# Editing a nanobody against a Roseibium Tat pathway signal sequence domain protein

The nanobody covered a patch of loops and strands on its target, a Tat pathway signal sequence domain protein from Roseibium. This surface joined a glycine-containing loop, a neighbouring strand and the C-terminal stretch. All structures and changes in binding described here were computed, and none was checked by measurement.

Target sequence: MFLLLMSCLTAEAQDGRPADRFDLQLNRLSPSGQGCLMTFVVRNGLPARLEKSAFEMVIFNGEGLVERMTVFDFGALPAGKTVVRQFEMQNMACEGIGRILVNGAKACTGEGIAPDTCIDALTAESRAEVPFGS

Starting nanobody: QVQLQESGGGLVQPGGSLRLSCAASGTLSKSGVLGWYRQAPGKERELVASILGETLPLYAESVEGRFTISRDNVKNTLYLQMNSLKPEDTAMYYCRDNATNSWGQGTQVTVSS

Here is the predicted structure of the unmutated complex.
């Protein structure tokens, strides 16, 4: 029966994300001393390996003021790979963070990758209580 | 201390619409982040939409294009317009004023059938 085809089956919940995306998820904020450890889940859904990937992030406090601007370097990312990256913000309590903005890419390189590809393909989401996006 | 009260939840069929309201006992922050969060049974609370100041919205990808956050400073109220509702939107919805770390009690949205 044609069904086998499918097989289909495989399509159910597994990969709900479109091809050719660069996925950033703010997964968790964890207190770390007097700072905040930020955990990101990153998927390179682009069809090519990224040799460099880094974004400038703007961290706003709860009152909407810019508290810090810094570069998060996600490094080299094999095509199709999901990795976890962590960044510690020194002297910034997690509770004081109101929103994180992806301000732009600082590095986006790979074979066949244009400089604006990472930002153009970016999907940002938050599973923490802090909004995250572009 | 600002107290927040959500309303506008209810039972709705897939494809339907609801508008949630979040009324504040004091002035909602004008320069800070206001947000809507949701929590389905057995799941962690997640961001749905936020607005920075009065005009800069941010949406979870799962609701972008379907939900609209807005505020009315005269009524001192934050809104969430929810269109094209899906069963996976079923959750308790909370509003938050990040500047005061204030949360509402929640309003239930159920999308079924």
């Amino acid at each position: 029966m044609f069904l086998l085809l499918m097989s289909c089956l495989t399509a159910e919940a597994q990969d709900g994300r479109p091809a050719d995306r660069f996925d950033l998820q703010l997964n968790r904020l964890s207190p770390s001393g007097q700072g905040c450890l930020m955990t990101f889940v990153v998927r390179n859904g682009l069809p090519a390996r990224l040799e460099k990937s880094a974004f400038e992030m703007v961290i706003f406090n709860g009152e909407g003021l810019v508290e810090r601007m810094t570069v998060f370097d996600f490094g080299a990312l094999p095509a199709g790979k999901t990795v976890v990256r962590q960044f510690e913000m020194q002297n910034m309590a997690c509770e004081g963070i109101g929103r994180i903005l992806v301000n732009g890419a600082k590095a986006c390189t790979g074979e066949g990758i244009a400089p604006d590809t990472c930002i153009d393909a970016l999907t940002a989401e938050s599973r923490a209580e802090v909004p995250f996006g572009s | 201390q600002v107290q927040l009260q959500e309303s506008g939840g209810g039972l709705v069929q897939p494809g339907g619409s609801l508008r949630l309201s979040c009324a504040a006992s004091g002035t909602l922050s004008k320069s800070g982040v206001l947000g809507w969060y949701r929590q389905a049974p057995g799941k962690e609370r997640e961001l749905v939409a936020s607005i920075l100041g009065e005009t800069l919205p941010l949406y979870a990808e799962s609701v972008e294009g379907r939900f609209t956050i807005s505020r009315d400073n005269v009524k001192n109220t934050l809104y969430l317009q929810m269109n094209s509702l899906k069963p996976e939107d079923t959750a308790m919805y909370y509003c938050r004023d990040n500047a005061t770390n204030s949360w509402g009690q929640g309003t239930q949205v159920t999308v079924s059938s």

Residues are numbered sequentially along each chain, not by an antibody scheme. Initially, the binder's CDR1 and CDR3 met the target's G62–G64 loop and G98–R99 strand, CDR2 reached from target F60 to G133, and framework side chains surrounded target E129. Each variant was made from, and compared with, the best design so far, called the reference.

## Variant 1: S31T and L58W

The S31T and L58W substitutions reduced predicted affinity for the target. Binder S31 in CDR1 had hydrogen-bonded to the backbone of target E63, while L58 in CDR2 had rested against target R99 and P131–G133. The variant could not be placed confidently, leaving the role of each edit unresolved.

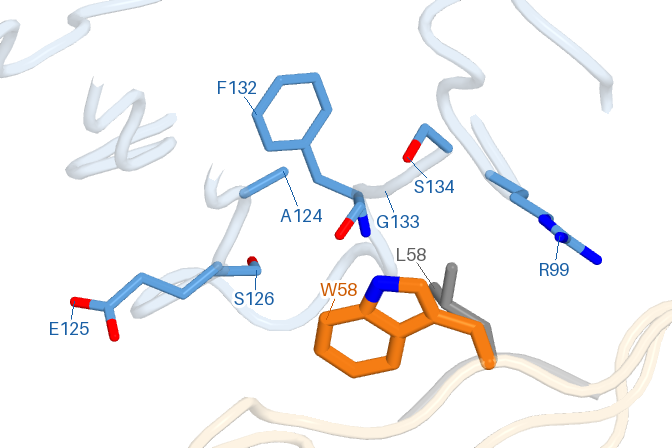
L58W overlaid on the reference pose, with the old side chain gray, the new one orange and target residues, including R99, F132 and G133, blue. Only one of the repeated predictions is pictured each time, with dashes for its possible hydrogen bonds; a bond that most other predictions lack is treated as absent in the text.

## Variant 2: L58W

Here L58W alone lowered predicted binding. No reliable pose showed what replaced the leucine's packing. The larger indole may have been hard to accommodate within the starting interface.

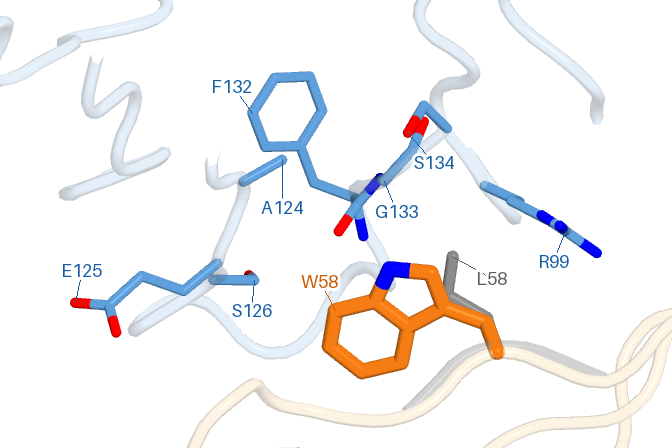
L58W overlaid on the reference pose near target R99, S126 and F132.

## Variant 3: G32M and A99R

Our model suggested that G32M with A99R hindered recognition of the target. Binder G32 had grazed the target's G62–G64 loop, and A99 in CDR3 had made a backbone hydrogen bond with target G62 while touching E63. Two long side chains might have crowded this loop, but their placement was uncertain.

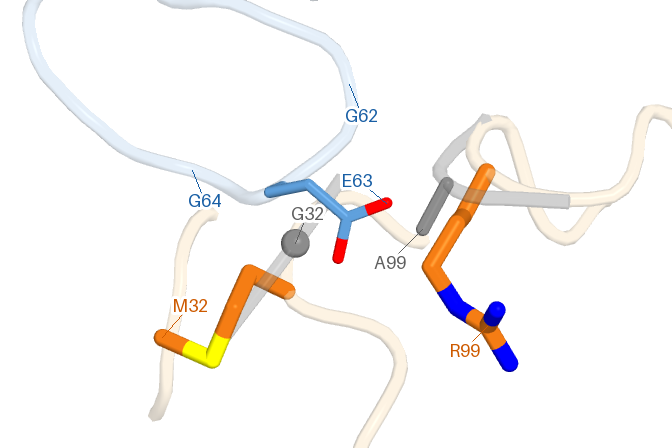
G32M and A99R beside target G62, E63 and G64.

## Variant 4: S31T

The S31T substitution alone reduced predicted affinity. Threonine retains the hydroxyl of the serine that had bonded to the backbone of target E63, adding only a methyl group. With no dependable pose, the contacts did not explain the decline.

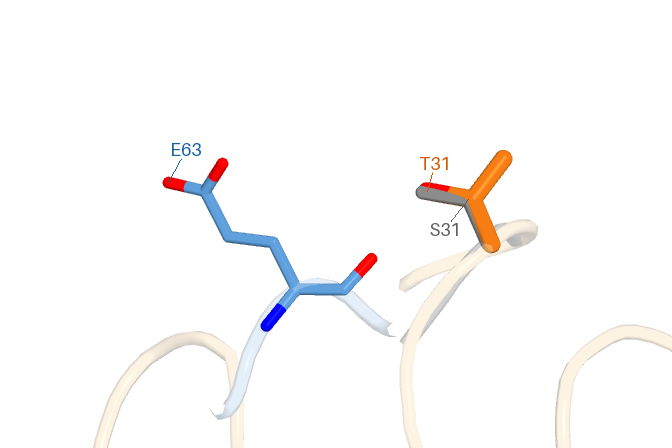
S31T overlaid on the reference pose beside target E63.

## Variant 5: S50I and L56Y

Here S50I with L56Y lowered computed binding. In the binder's CDR2, S50 had touched target P131, and the L56 backbone had hydrogen-bonded to target R99. Added bulk at either site could have disturbed the fit, although the new geometry was unresolved.

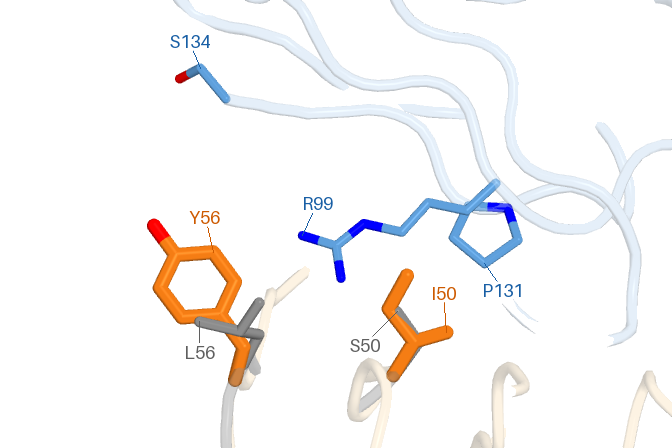
S50I and L56Y overlaid on the reference pose near target R99, P131 and S134.

## Variant 6: G32N

Our model suggested that G32N hindered recognition. The binder's glycine had only brushed target G62–G64, and the asparagine variant had no trustworthy pose. Taken with variant 3, this hinted that the position benefited from glycine's small size or backbone freedom.

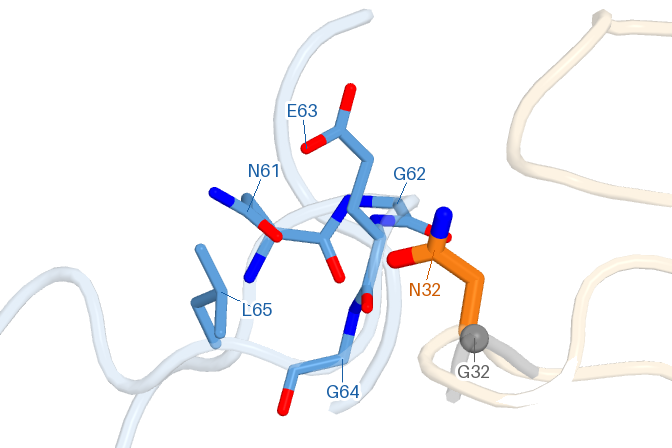
G32N overlaid on the reference pose beside target N61–L65.

## Variant 7: N101K

The N101K substitution greatly enhanced predicted affinity. Binder N101 in CDR3 had made no persistent contact, whereas lysine lay against target E95, in a helix, and hydrogen-bonded to its backbone. Its longer reach probably supplied the new anchor, and its positive charge may have suited the acidic residue. Binder R96 lost its hydrogen bond to the backbone of target E129. N101K was carried forward.

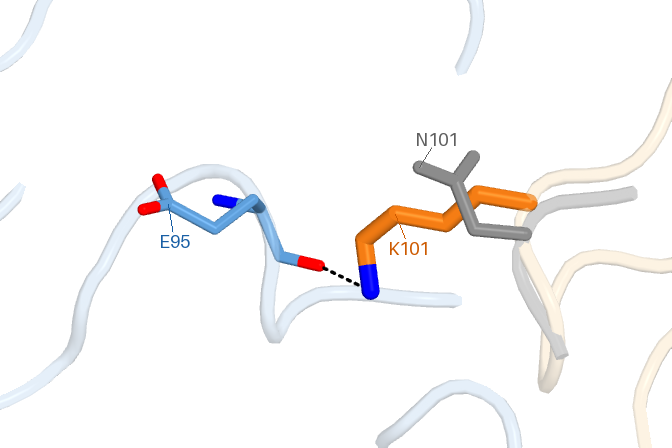
N101K beside target E95.

## Variant 8: L58D

Here L58D sharply lowered predicted binding, and the complex could not be modelled with confidence. A short, charged aspartate would be a poor replacement for leucine's nonpolar packing along the target's C-terminal stretch, and costly to remove from water.

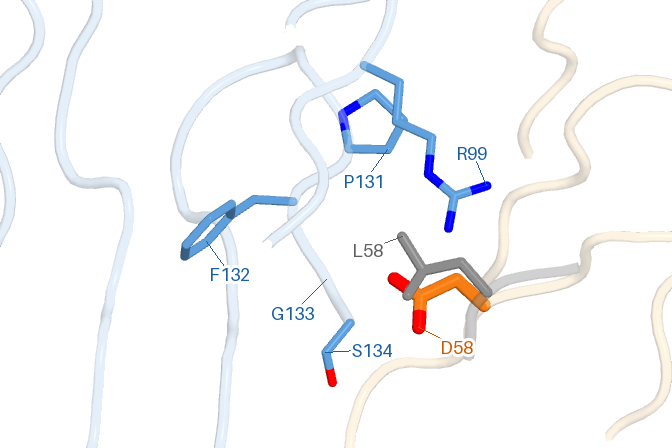
L58D near target R99 and P131–S134.

## Variant 9: V33Y and R96N

Our model suggested that V33Y with R96N strongly hindered recognition. In the reference, binder V33 shared a backbone hydrogen bond with target G62 and contacted G98 and R99, while binder R96 formed a salt bridge with target E129. No reliable new pose emerged. Tyrosine may have been too large, and neutral asparagine could not keep the salt bridge, but these effects were not separated.

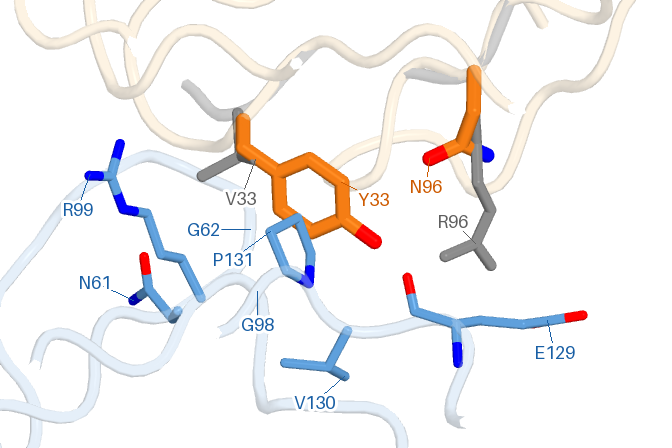
V33Y and R96N overlaid on the reference pose near target G62, G98, R99 and E129.

## Variant 10: L52M

The L52M substitution enhanced predicted affinity. In CDR2, methionine kept leucine's contacts with target F60 and G64 and added one with R99. Its flexible, unbranched chain plausibly spanned this patch better. Elsewhere, binder S29 gained a hydrogen bond to target E63. L52M joined N101K in the reference.

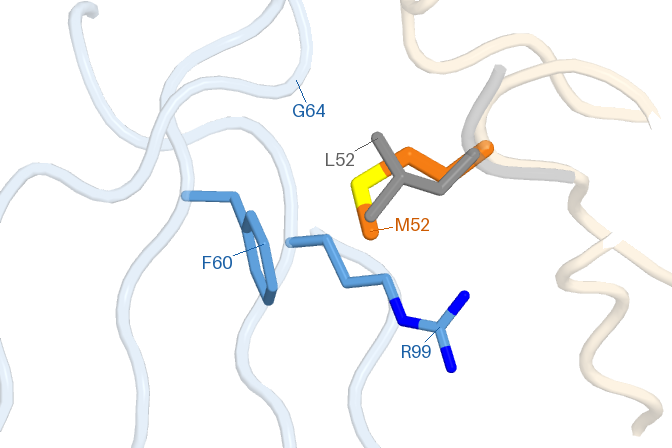
L52M beside target F60, G64 and R99.

## Variant 11: V33W and M52K

Here V33W with M52K greatly lowered computed binding. Binder V33 had lain against target G98, and M52 against target F60, G64 and R99. The new contacts were uncertain, but tryptophan may have crowded the strand, and lysine would have brought positive charge close to target R99.

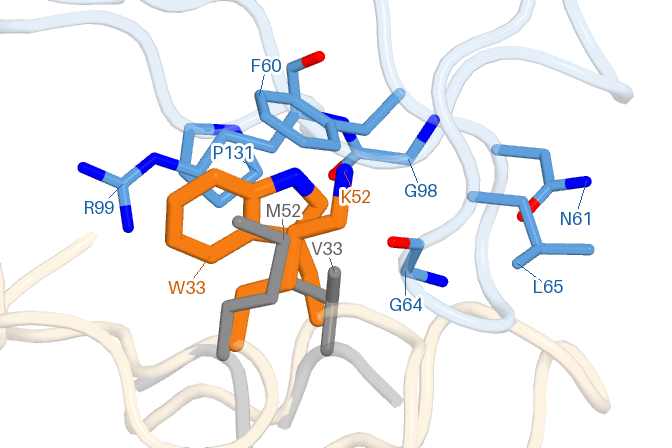
V33W and M52K overlaid on the reference pose near target F60, G64, G98 and R99.

## Variant 12: A99I

Our model suggested that A99I severely hindered recognition. The binder's isoleucine touched target G62 and E63 just as alanine had, so the contacts alone did not explain the loss. A bulky, branched side chain may have fitted poorly so near the loop.

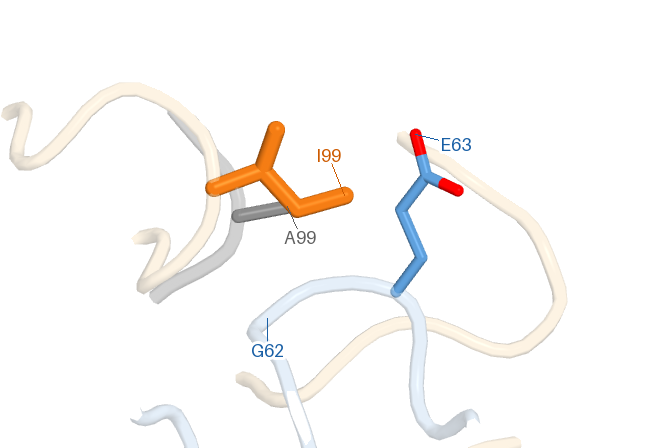
A99I beside target G62 and E63.

## Variant 13: V33T

The V33T substitution greatly reduced predicted affinity and left the pose uncertain. Binder V33 had contacted target G98 and bonded through its backbone to G62. Threonine has nearly the same shape but swaps a methyl for a hydroxyl, suggesting that nonpolar character mattered here.

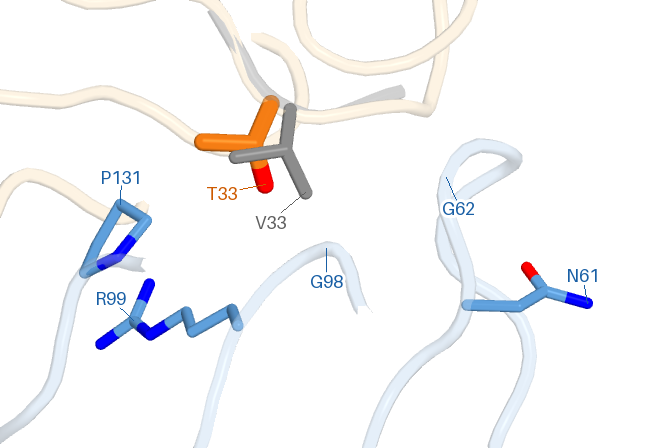
V33T near target G62, G98 and R99.

## Variant 14: L58W and N98M

Here L58W with N98M raised predicted binding. Binder L58 had touched target F132 and G133, whereas tryptophan lay against S126 and P131 and hydrogen-bonded to the F132 backbone. In CDR3, methionine traded asparagine's hydrogen bond to the backbone of target G98 for packing against G98 and P131.

The surrounding interface also shifted. Binder R45 replaced R96 as the salt-bridge partner of target E129, and binder L47 gained contact with target V130. Binder A99 lost contact with target G62, and K101 lost its hydrogen bond to target E95.

Since L58W alone had been unfavourable in the starting design, its effect may have depended on N98M or the edits already retained. Alternatively, N98M may have outweighed a continuing cost. Both edits were carried forward.

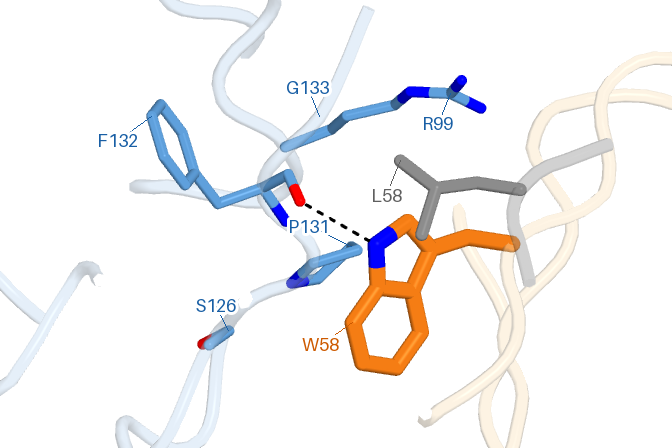
L58W near target S126, P131 and F132.

## Variant 15: S31T and T55D

Our model suggested that S31T with T55D did not appreciably affect recognition. Binder T31 kept the hydrogen bond to the backbone of target E63, and position 55 in CDR2 made no lasting contact before or after. Binder A99 gained a backbone hydrogen bond with target G62 without evident benefit. Neither edit was retained.

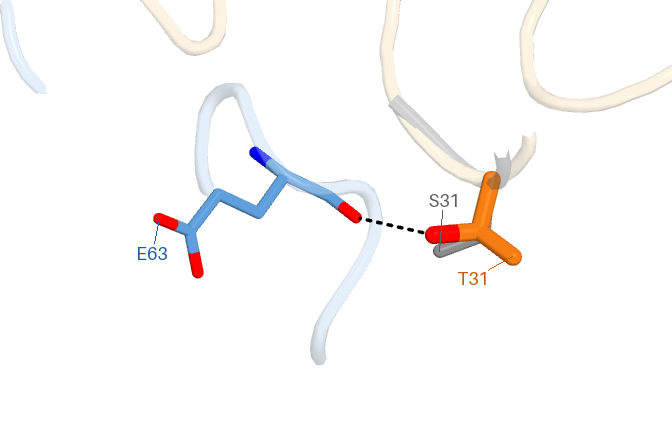
S31T beside target E63.

## Variant 16: S31T

The S31T substitution alone was roughly neutral for predicted affinity, and the reference was unchanged. Serine and threonine both bonded to the backbone of target E63. The contrast with variant 4 suggested that tolerance of the extra methyl depended on the rest of the interface.

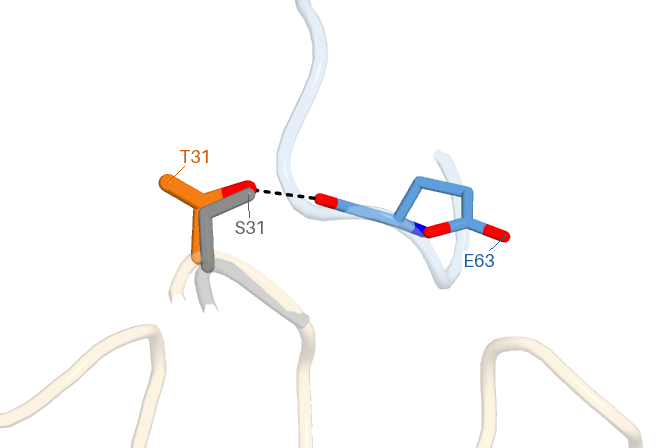
S31T next to target E63.

## The resulting design

The best design was variant 14, carrying L52M, L58W, N98M and N101K. Its predicted binding was far better than that of the starting nanobody, and its interface was modelled with confidence.

Final nanobody: QVQLQESGGGLVQPGGSLRLSCAASGTLSKSGVLGWYRQAPGKERELVASIMGETLPWYAESVEGRFTISRDNVKNTLYLQMNSLKPEDTAMYYCRDMATKSWGQGTQVTVSS

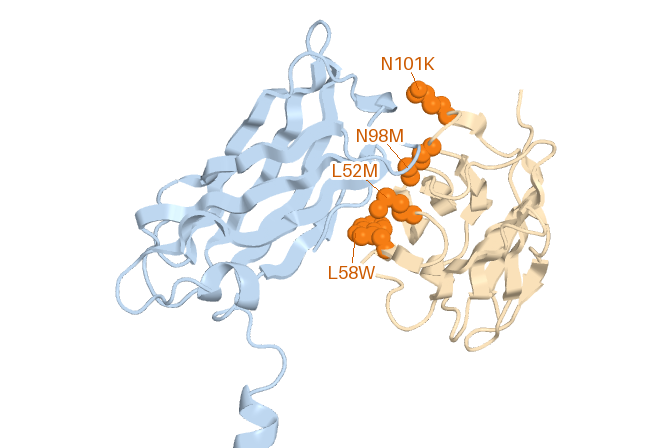
The final complex, with the target pale blue, the binder pale orange and side chains that differ from the start as orange spheres.

## What the predictions favoured

The predictions favoured a long, positively charged lysine at binder position 101, reaching target E95, and a flexible, nonpolar methionine at 52, spanning target F60, G64 and R99. With these present, they favoured tryptophan at 58 together with methionine at 98 around target P131. Supporting contacts came from binder S31 and Y37, bonded to the backbones of target E63 and E129 respectively, binder R45, paired with target E129, and binder L47 and S50 against target P131.

Near the target's G62–G64 loop, the predictions favoured keeping the binder compact, with glycine at 32, valine at 33 and alanine at 99. They argued against enlarging these residues, adding polarity at 33 or placing an acidic side chain at 58. The evidence against aromatics at 33, and against S50I, M52K, L56Y and R96N, came only from paired edits. Outcomes involving S31T and L58W changed with the surrounding sequence, so preferences at those positions were conditional on the rest of the design.